Designing a minibinder against an EthD domain-containing protein

The target is an EthD domain-containing protein from Alphaproteobacteria.

Target sequence: MVRISILYPARAGARFDVDYYINRHVPLALEYLGDAIEGFSVDLGSQRPHWPEPAFLAMAHYLCESLEAFEVAYRPHAQALQGDVTNYTDIEPRYQISDVAFQTS

Starting minibinder: MPNLSPEEIVDLMIEAYAEGASSGELFKAAEQLREAAKEQGLSKSEIHDLFVERNKDNPEALTSPFGFAILIGFGSDADQ

A model of the two together, with the target as the first chain:
Amino acid sequence: MVRISILYPARAGARFDVDYYINRHVPLALEYLGDAIEGFSVDLGSQRPHWPEPAFLAMAHYLCESLEAFEVAYRPHAQALQGDVTNYTDIEPRYQISDVAFQTS
Amino acid sequence: MPNLSPEEIVDLMIEAYAEGASSGELFKAAEQLREAAKEQGLSKSEIHDLFVERNKDNPEALTSPFGFAILIGFGSDADQ
């Protein structure tokens, strides 16, 4: 299995509209990608007393059977999903494709 | 951008990215690149190598929305 990660690096003064992202963008992405997604998560950078600021304000992770499964599902909707990014953030996202080497339930 | 070669489209995308083009604009340009590549019979691998070569001095492009647009624009459809 592979994981496709979308990482939003923390930046002073960055705009990240959490409500839009969670309530508009994420549901749209999950609707479009459909059965290609075996799992999905969003993590928000946690600000904690006496601990360093998070390196990333947000991270999204798509779990898929293969990179091909993700690509086939994503490509027809890529322009719409990528065009929506400016509606919730001015952060330039970073992307990583990973092989899942180990995972618990 | 009728009659542009894949090389010319990649160079225009690099310039647009450097000037702050949005992810949506880069993905639209990647669709044009895919159509031009199909017309010239270029494979996904050949376009990937072109992208890497043209960005050898800017390795951060590979993990940017620009790099992602190239990867997704030329997924399995281009090779199947």

All structures and outcomes here are computed predictions, and none has been checked by experiment.

Q: What does P65Y/L71I do to the starting design?

A: It scores below the start. Both mutations fall in the binder's fifth helix, exchanging a rigid proline for a large aromatic and reshaping a leucine. Neither design can be placed reliably on the target, so contacts offer no explanation.

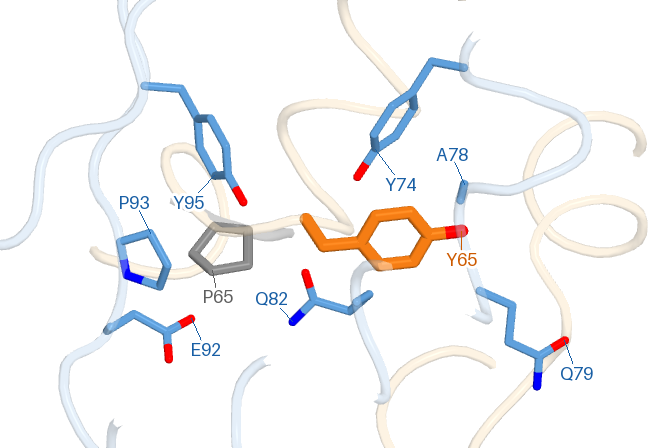
P65Y near target Y74, E92, P93 and Y95, with the old side chain in gray, the new one in orange and target residues in blue. These views use one predicted model apiece and draw its polar contacts as dashes; the discussion ignores those that don't recur across predictions.

Q: What about G24L, in the binder's second helix?

A: It comes out ahead in the prediction and becomes the best design so far. The complex now has a well-defined arrangement, with leucine resting against Q79 and G83 in a target helix. Having no side chain, target G83 probably leaves room for a nonpolar group to lie close. Leucine also favors a helix more than glycine does.

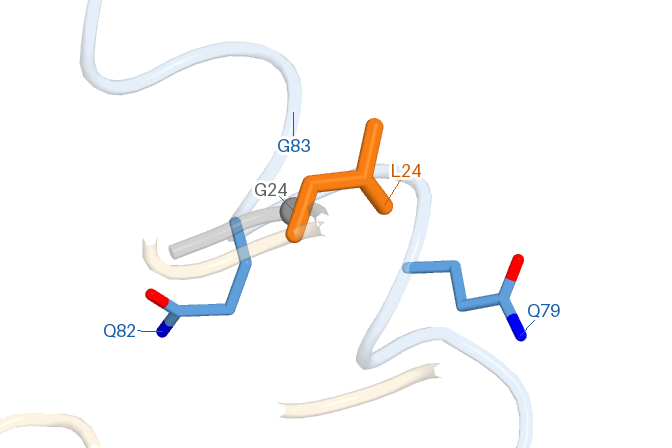
G24L with target Q79, Q82 and G83.

Q: With G24L carried forward, how does F68Y/S76R fare?

A: It scores far below the best design so far, and its position on the target becomes uncertain. Binder F68, in the fifth helix, sits against target F70, Y74 and Y95, while loop residue S76 touches target E68. A hydroxyl may fit poorly among those aromatic rings, or arginine may be too bulky, but the effects cannot be separated.

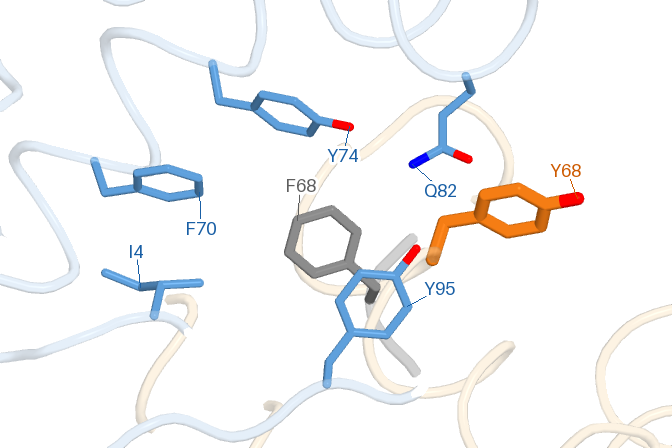
F68Y with target F70, Y74 and Y95.

Q: What happens with Y17M, in the binder's first helix?

A: The design is expected to be a weaker binder, and it has no dependable placement. Tyrosine lies against target E92 and hydrogen-bonds to it. Methionine lacks both the ring and the hydroxyl, which may matter while binder position 65, also next to that glutamate, is a proline.

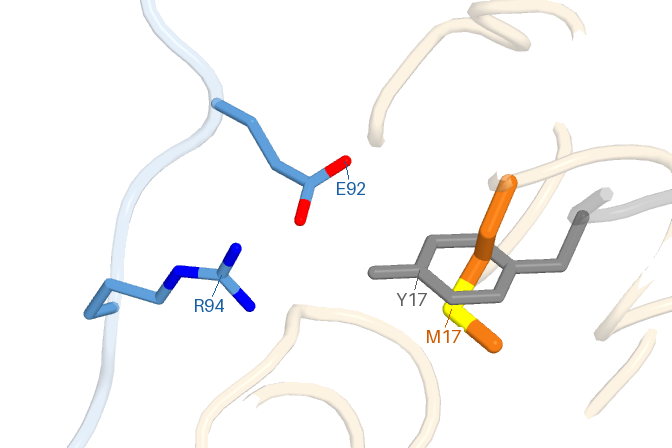
Y17M with target E92 and R94.

Q: How does F27L/I72G compare?

A: It falls far behind in the prediction, with no clear binding arrangement. Binder F27, in the second helix, covers target A78 and Q82. Binder I72, in the fifth, fits against target F70, E71, Y74 and R75. Both mutations remove nonpolar bulk, and glycine can also loosen a helix, so either could be responsible.

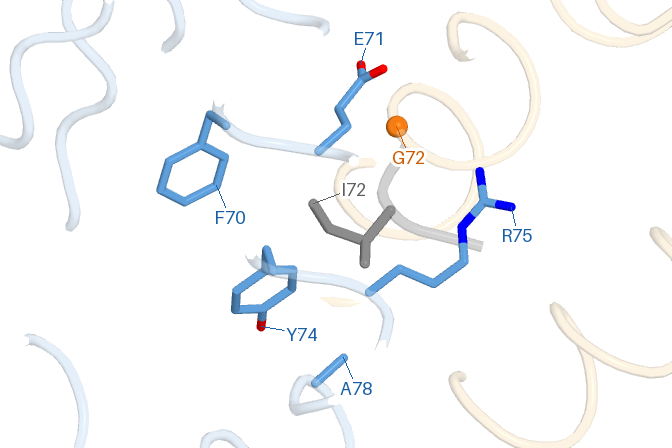
I72G with target F70, E71, Y74 and R75.

Q: What is the effect of T63V/G75Q?

A: The modelled interaction gets much weaker, and the binder's placement is unresolved. Binder T63, in the fourth helix, makes a backbone-to-backbone hydrogen bond with Y95 in a target strand, while loop residue G75 only grazes target E71 and R75. Valine could make the same backbone bond, so that contact alone does not explain the drop.

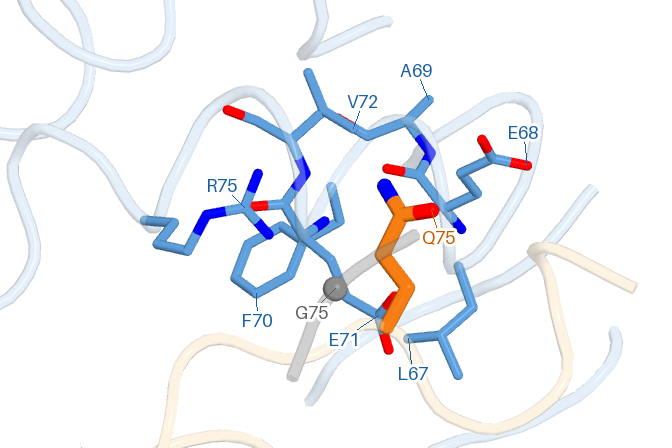
G75Q with target E71, V72 and R75, the variant laid onto the earlier design's pose.

Q: What does F27Q do?

A: It scores far below the best design so far and leaves no trustworthy model of the complex. A flexible, polar amide replaces the ring that lies over target A78 and Q82. Since this is the only mutation, it suggests that this stretch of target helix prefers a broad hydrophobic partner.

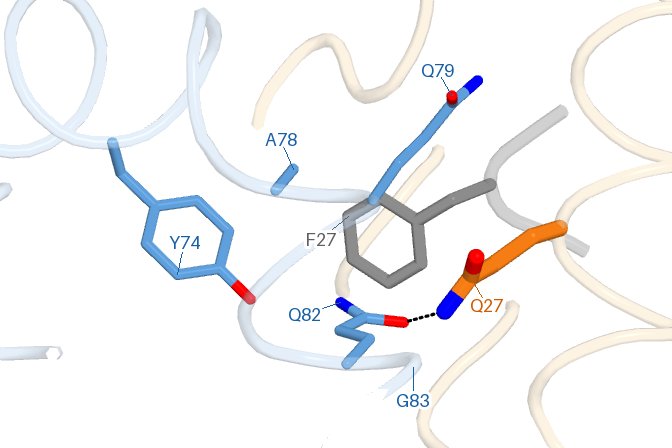
F27Q with target A78, Q79 and Q82.

Q: And L24E/P65S?

A: This design comes out behind in the prediction. Glutamate at binder position 24 still touches target G83 but gives up leucine's contact with target Q79. Serine at 65 trades proline's packing against target E92, P93 and Y95 for hydrogen bonds to E92, including a backbone bond. Binder Y17 loses its own bond to that glutamate. The new bonds look reasonable, but the pair does not show which mutation carries the cost.

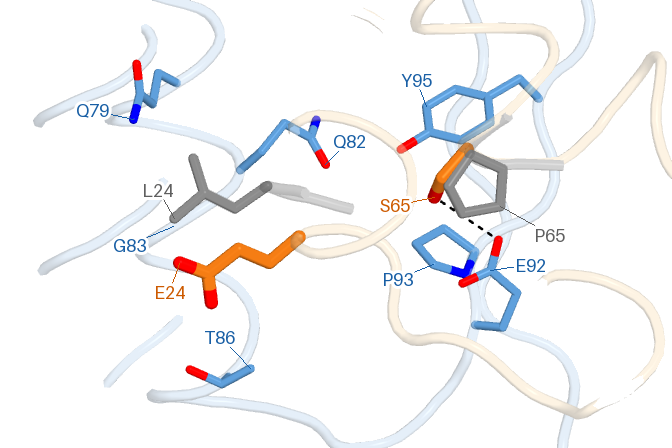
P65S and L24E with target Q79, G83, E92, P93 and Y95.

Q: How does L71A fare?

A: It is expected to be a much weaker binder, and the model no longer settles on a placement. From the binder's fifth helix, leucine reaches target L67 and E71 in a helix and I97 in a strand. Alanine suits helices well, so the likely problem is that it is too short to fill this largely hydrophobic space.

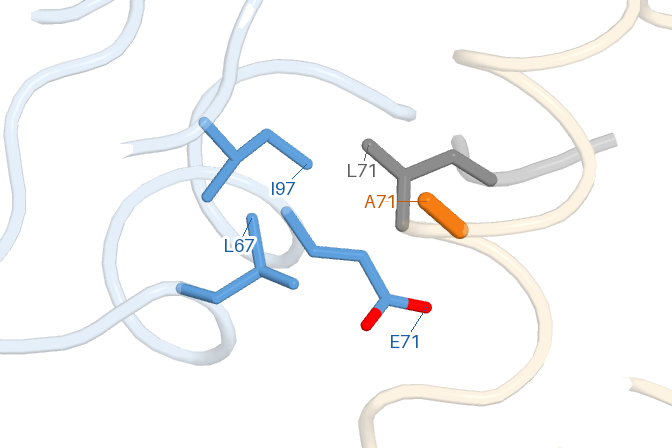
L71A with target L67, E71 and I97.

Q: What comes of S64G/I72L?

A: The modelled interaction gets weaker. Binder loop residue S64 brushes target E92, P93, R94 and Y95, and glycine keeps these light contacts except with E92. Leucine at 72 still meets target F70, E71 and Y74, but a backbone hydrogen bond replaces the packing against target R75. Binder L71 also loses contact with target E71. A poorer side-chain fit or a more flexible loop could account for the result.

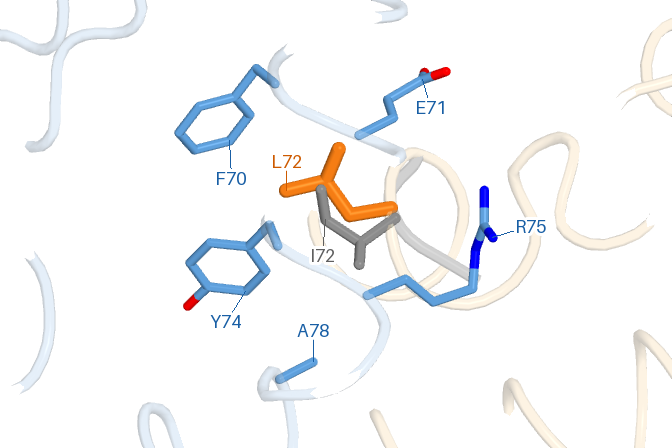
I72L with target F70, E71, Y74 and R75.

Q: What does G75Q do on its own?

A: It scores about level with the best design so far and is not kept. Glutamine only skims target R75, where glycine skims both E71 and R75. Meanwhile, binder T63 gains a hydrogen bond to target R94, and binder L71 loses contact with target E71. The large drop with T63V/G75Q therefore points to T63V, alone or in combination.

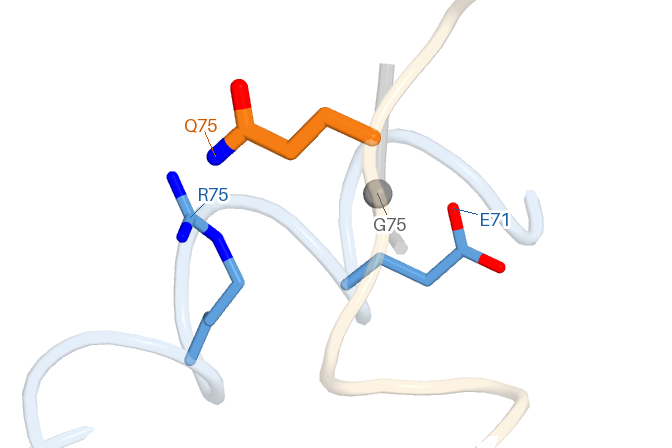
G75Q with target E71 and R75.

Q: How does K28R/E31Q turn out?

A: It lands far behind in the prediction, without a reliable binding position. Both residues face target Q79 from the binder's second helix, K28 lying against it and E31 making only slight contact. The mutations add a larger positive group and remove a negative charge, but the contacts do not explain so large a loss.

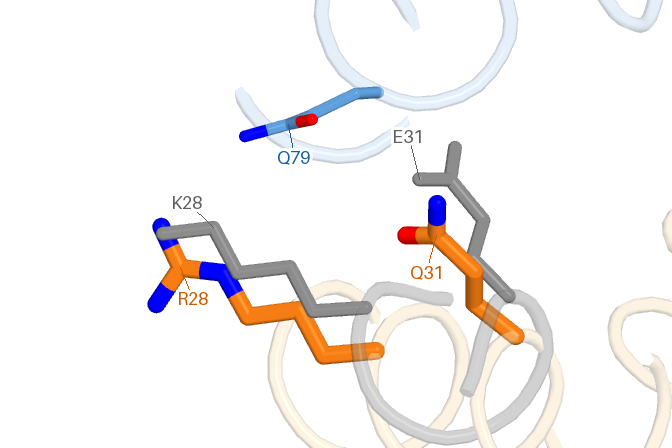
K28R and E31Q with target Q79.

Q: What about L24M/I72G?

A: The design scores far below the best design so far, and where it sits becomes unclear. Methionine offers target Q79 and G83 a more flexible nonpolar chain than leucine, while glycine removes the side chain that meets target F70, E71, Y74 and R75. Both designs containing I72G drop sharply, which makes it the likelier cause, though it is never tried alone.

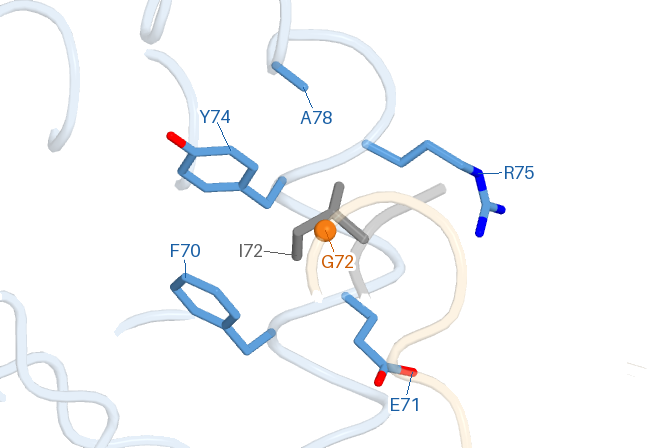
I72G with target F70, E71, Y74 and R75, the variant laid onto the earlier design's pose.

Q: What happens with I72R?

A: The modelled interaction gets far weaker, and no firm placement remains. Arginine could in principle pair with target E71, but isoleucine's other neighbors are the target's aromatic F70 and Y74 and positive R75. A compact hydrophobic side chain seems to suit that setting better than a long, charged one.

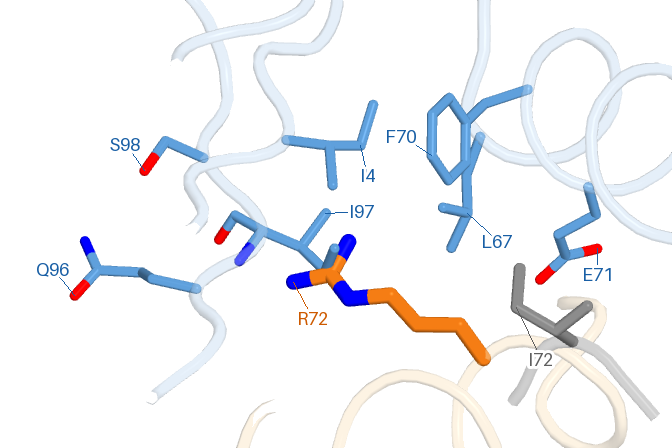
I72R with target L67, F70, E71 and I97, the variant laid onto the earlier design's pose.

Q: How does L24S/L42I compare?

A: It is expected to be a weaker binder. Serine hydrogen-bonds to target Q79 but loses leucine's packing against Q79 and G83. Binder position 42, in a loop, has no lasting target contact before or after. Elsewhere, binder F27 gains contact with target Y74, binder T63 bonds to target R94, and binder L71 loses contact with target E71. The lost leucine is the more plausible cause, although L42I could act through the fold.

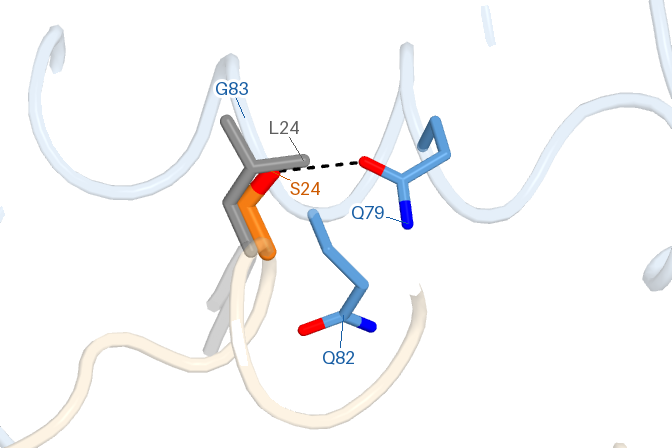
L24S with target Q79, Q82 and G83.

Q: What does E31Y/L71N do?

A: It comes out far behind in the prediction, and the complex is poorly defined. Tyrosine adds bulk where binder E31 lightly touches target Q79. Asparagine puts a short, polar group where binder L71 meets target L67, E71 and I97. Together with L71A, this fits a need for hydrophobic bulk at 71, but E31Y may contribute too.

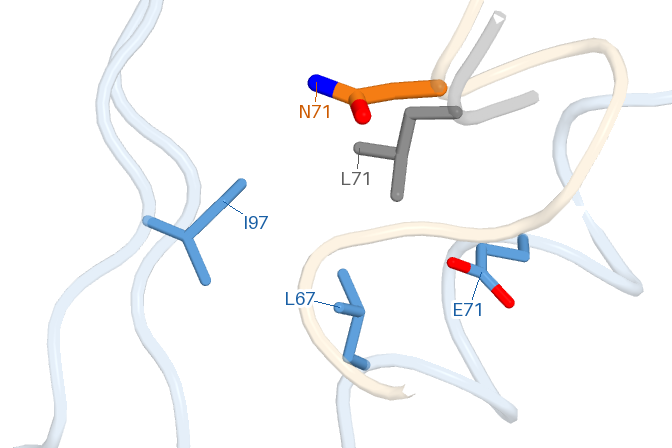
L71N with target L67, E71 and I97, the variant laid onto the earlier design's pose.

Q: And P65Q?

A: It scores below the best design so far. Glutamine retains proline's contacts with E92 and P93 in a target loop but loses the one with target Y95, and binder T63 gains a hydrogen bond to target R94. The longer side chain may fit poorly here, giving up packing without bonding to E92.

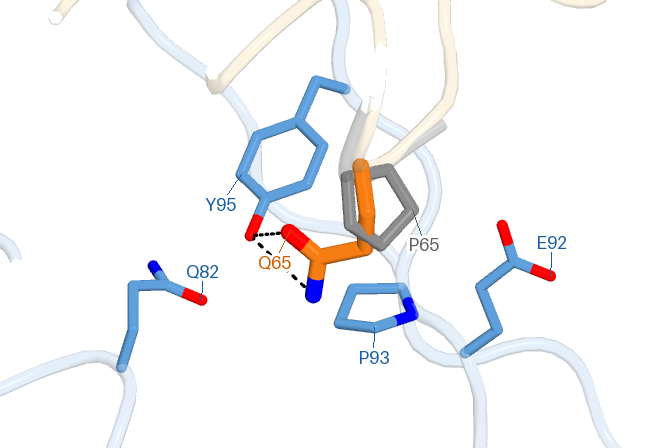
P65Q with target E92, P93 and Y95.

Q: What is the effect of K44R/P65T?

A: The modelled interaction gets much stronger, and this becomes the best design so far. Threonine replaces proline's packing with hydrogen bonds to target E92, including a backbone bond. In the binder's third helix, K44 forms a salt bridge with target E71, whereas arginine holds no persistent target contact.

Other contacts shift too. Binder R34 now lies against target R75, and binder A78 touches target E68 and makes a backbone hydrogen bond to R75. Binder Y17 lets go of target E92, and binder S23 stops packing against target Q82.

P65T is the more visible explanation, since threonine has the hydroxyl and backbone NH that proline lacks. However, serine makes similar bonds in L24E/P65S, which scores lower, and neither K44R nor P65T is tried alone, so the credit belongs to the pair.

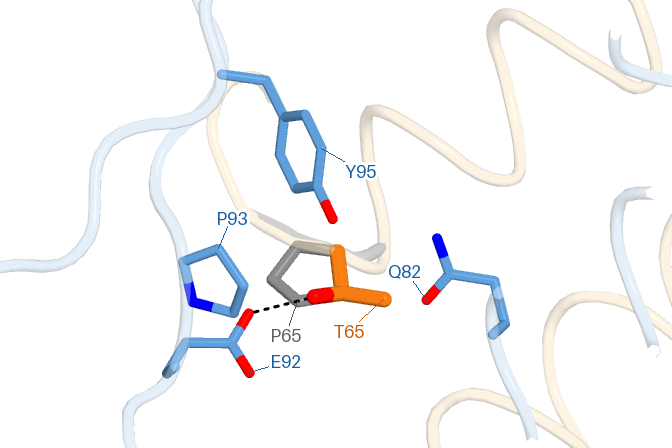
P65T with target E92, P93 and Y95.

Q: With G24L/K44R/P65T carried forward, how does Q80Y fare?

A: It scores far below the best design so far. Glutamine at the binder's C-terminus rests against target V72, while tyrosine finds no stable contact. Binder S76 gains a hydrogen bond to target E68. The tail may be rearranging, though these small changes do not readily explain the size of the drop.

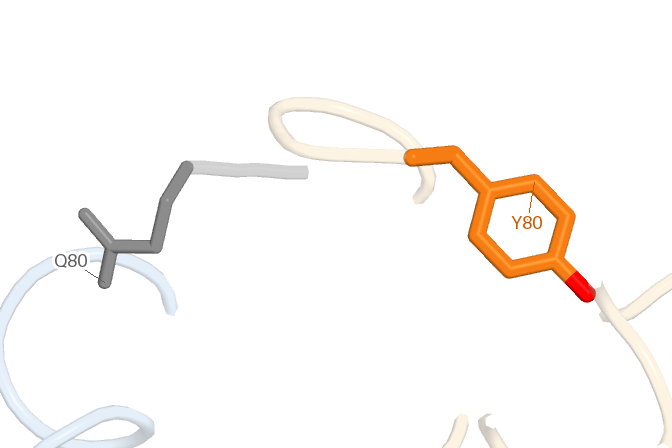
Q80Y, with the old binder laid onto the new pose and no target residue close enough to be drawn.

The best design overall carries G24L/K44R/P65T. It scores far above the start and has a confidently predicted interface.

Final minibinder: MPNLSPEEIVDLMIEAYAEGASSLELFKAAEQLREAAKEQGLSRSEIHDLFVERNKDNPEALTSTFGFAILIGFGSDADQ

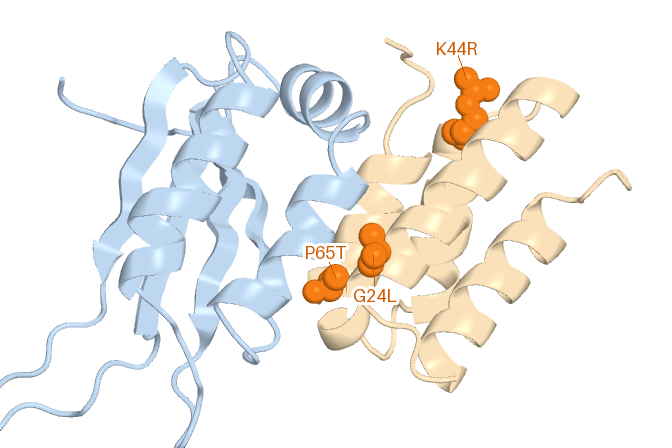
The whole final complex, with the target in pale blue, the binder in pale orange and the side chains that differ from the start as orange spheres.

Q: What does this target want from a binder?

A: The predictions favor a hydrophobic center: binder F68 against target F70, Y74 and Y95, L71 against target L67, E71 and I97, and I72 against target F70, E71, Y74 and R75. From the second helix, they favor leucine at 24 over target Q79 and G83, and phenylalanine at 27 over target A78 and Q82. Single mutations support positions 24, 27, 71 and 72, while the evidence for 68 comes from a pair.

Polar contacts surround this center. Binder T65, favored together with R44, hydrogen-bonds to target E92. Binder T63 bonds to target R94 and pairs its backbone with that of target Y95. Binder S23, E31 and S76 bond to target Q82, Q79 and E71 respectively, and Q80 rests on target V72.

The predictions argue against shrinking the hydrophobic side chains or making them polar or charged, and against glutamine at 65 or tyrosine at 80. Binder position 75 tolerates glutamine, but added hydrogen bonds do not guarantee a gain when nonpolar packing is lost.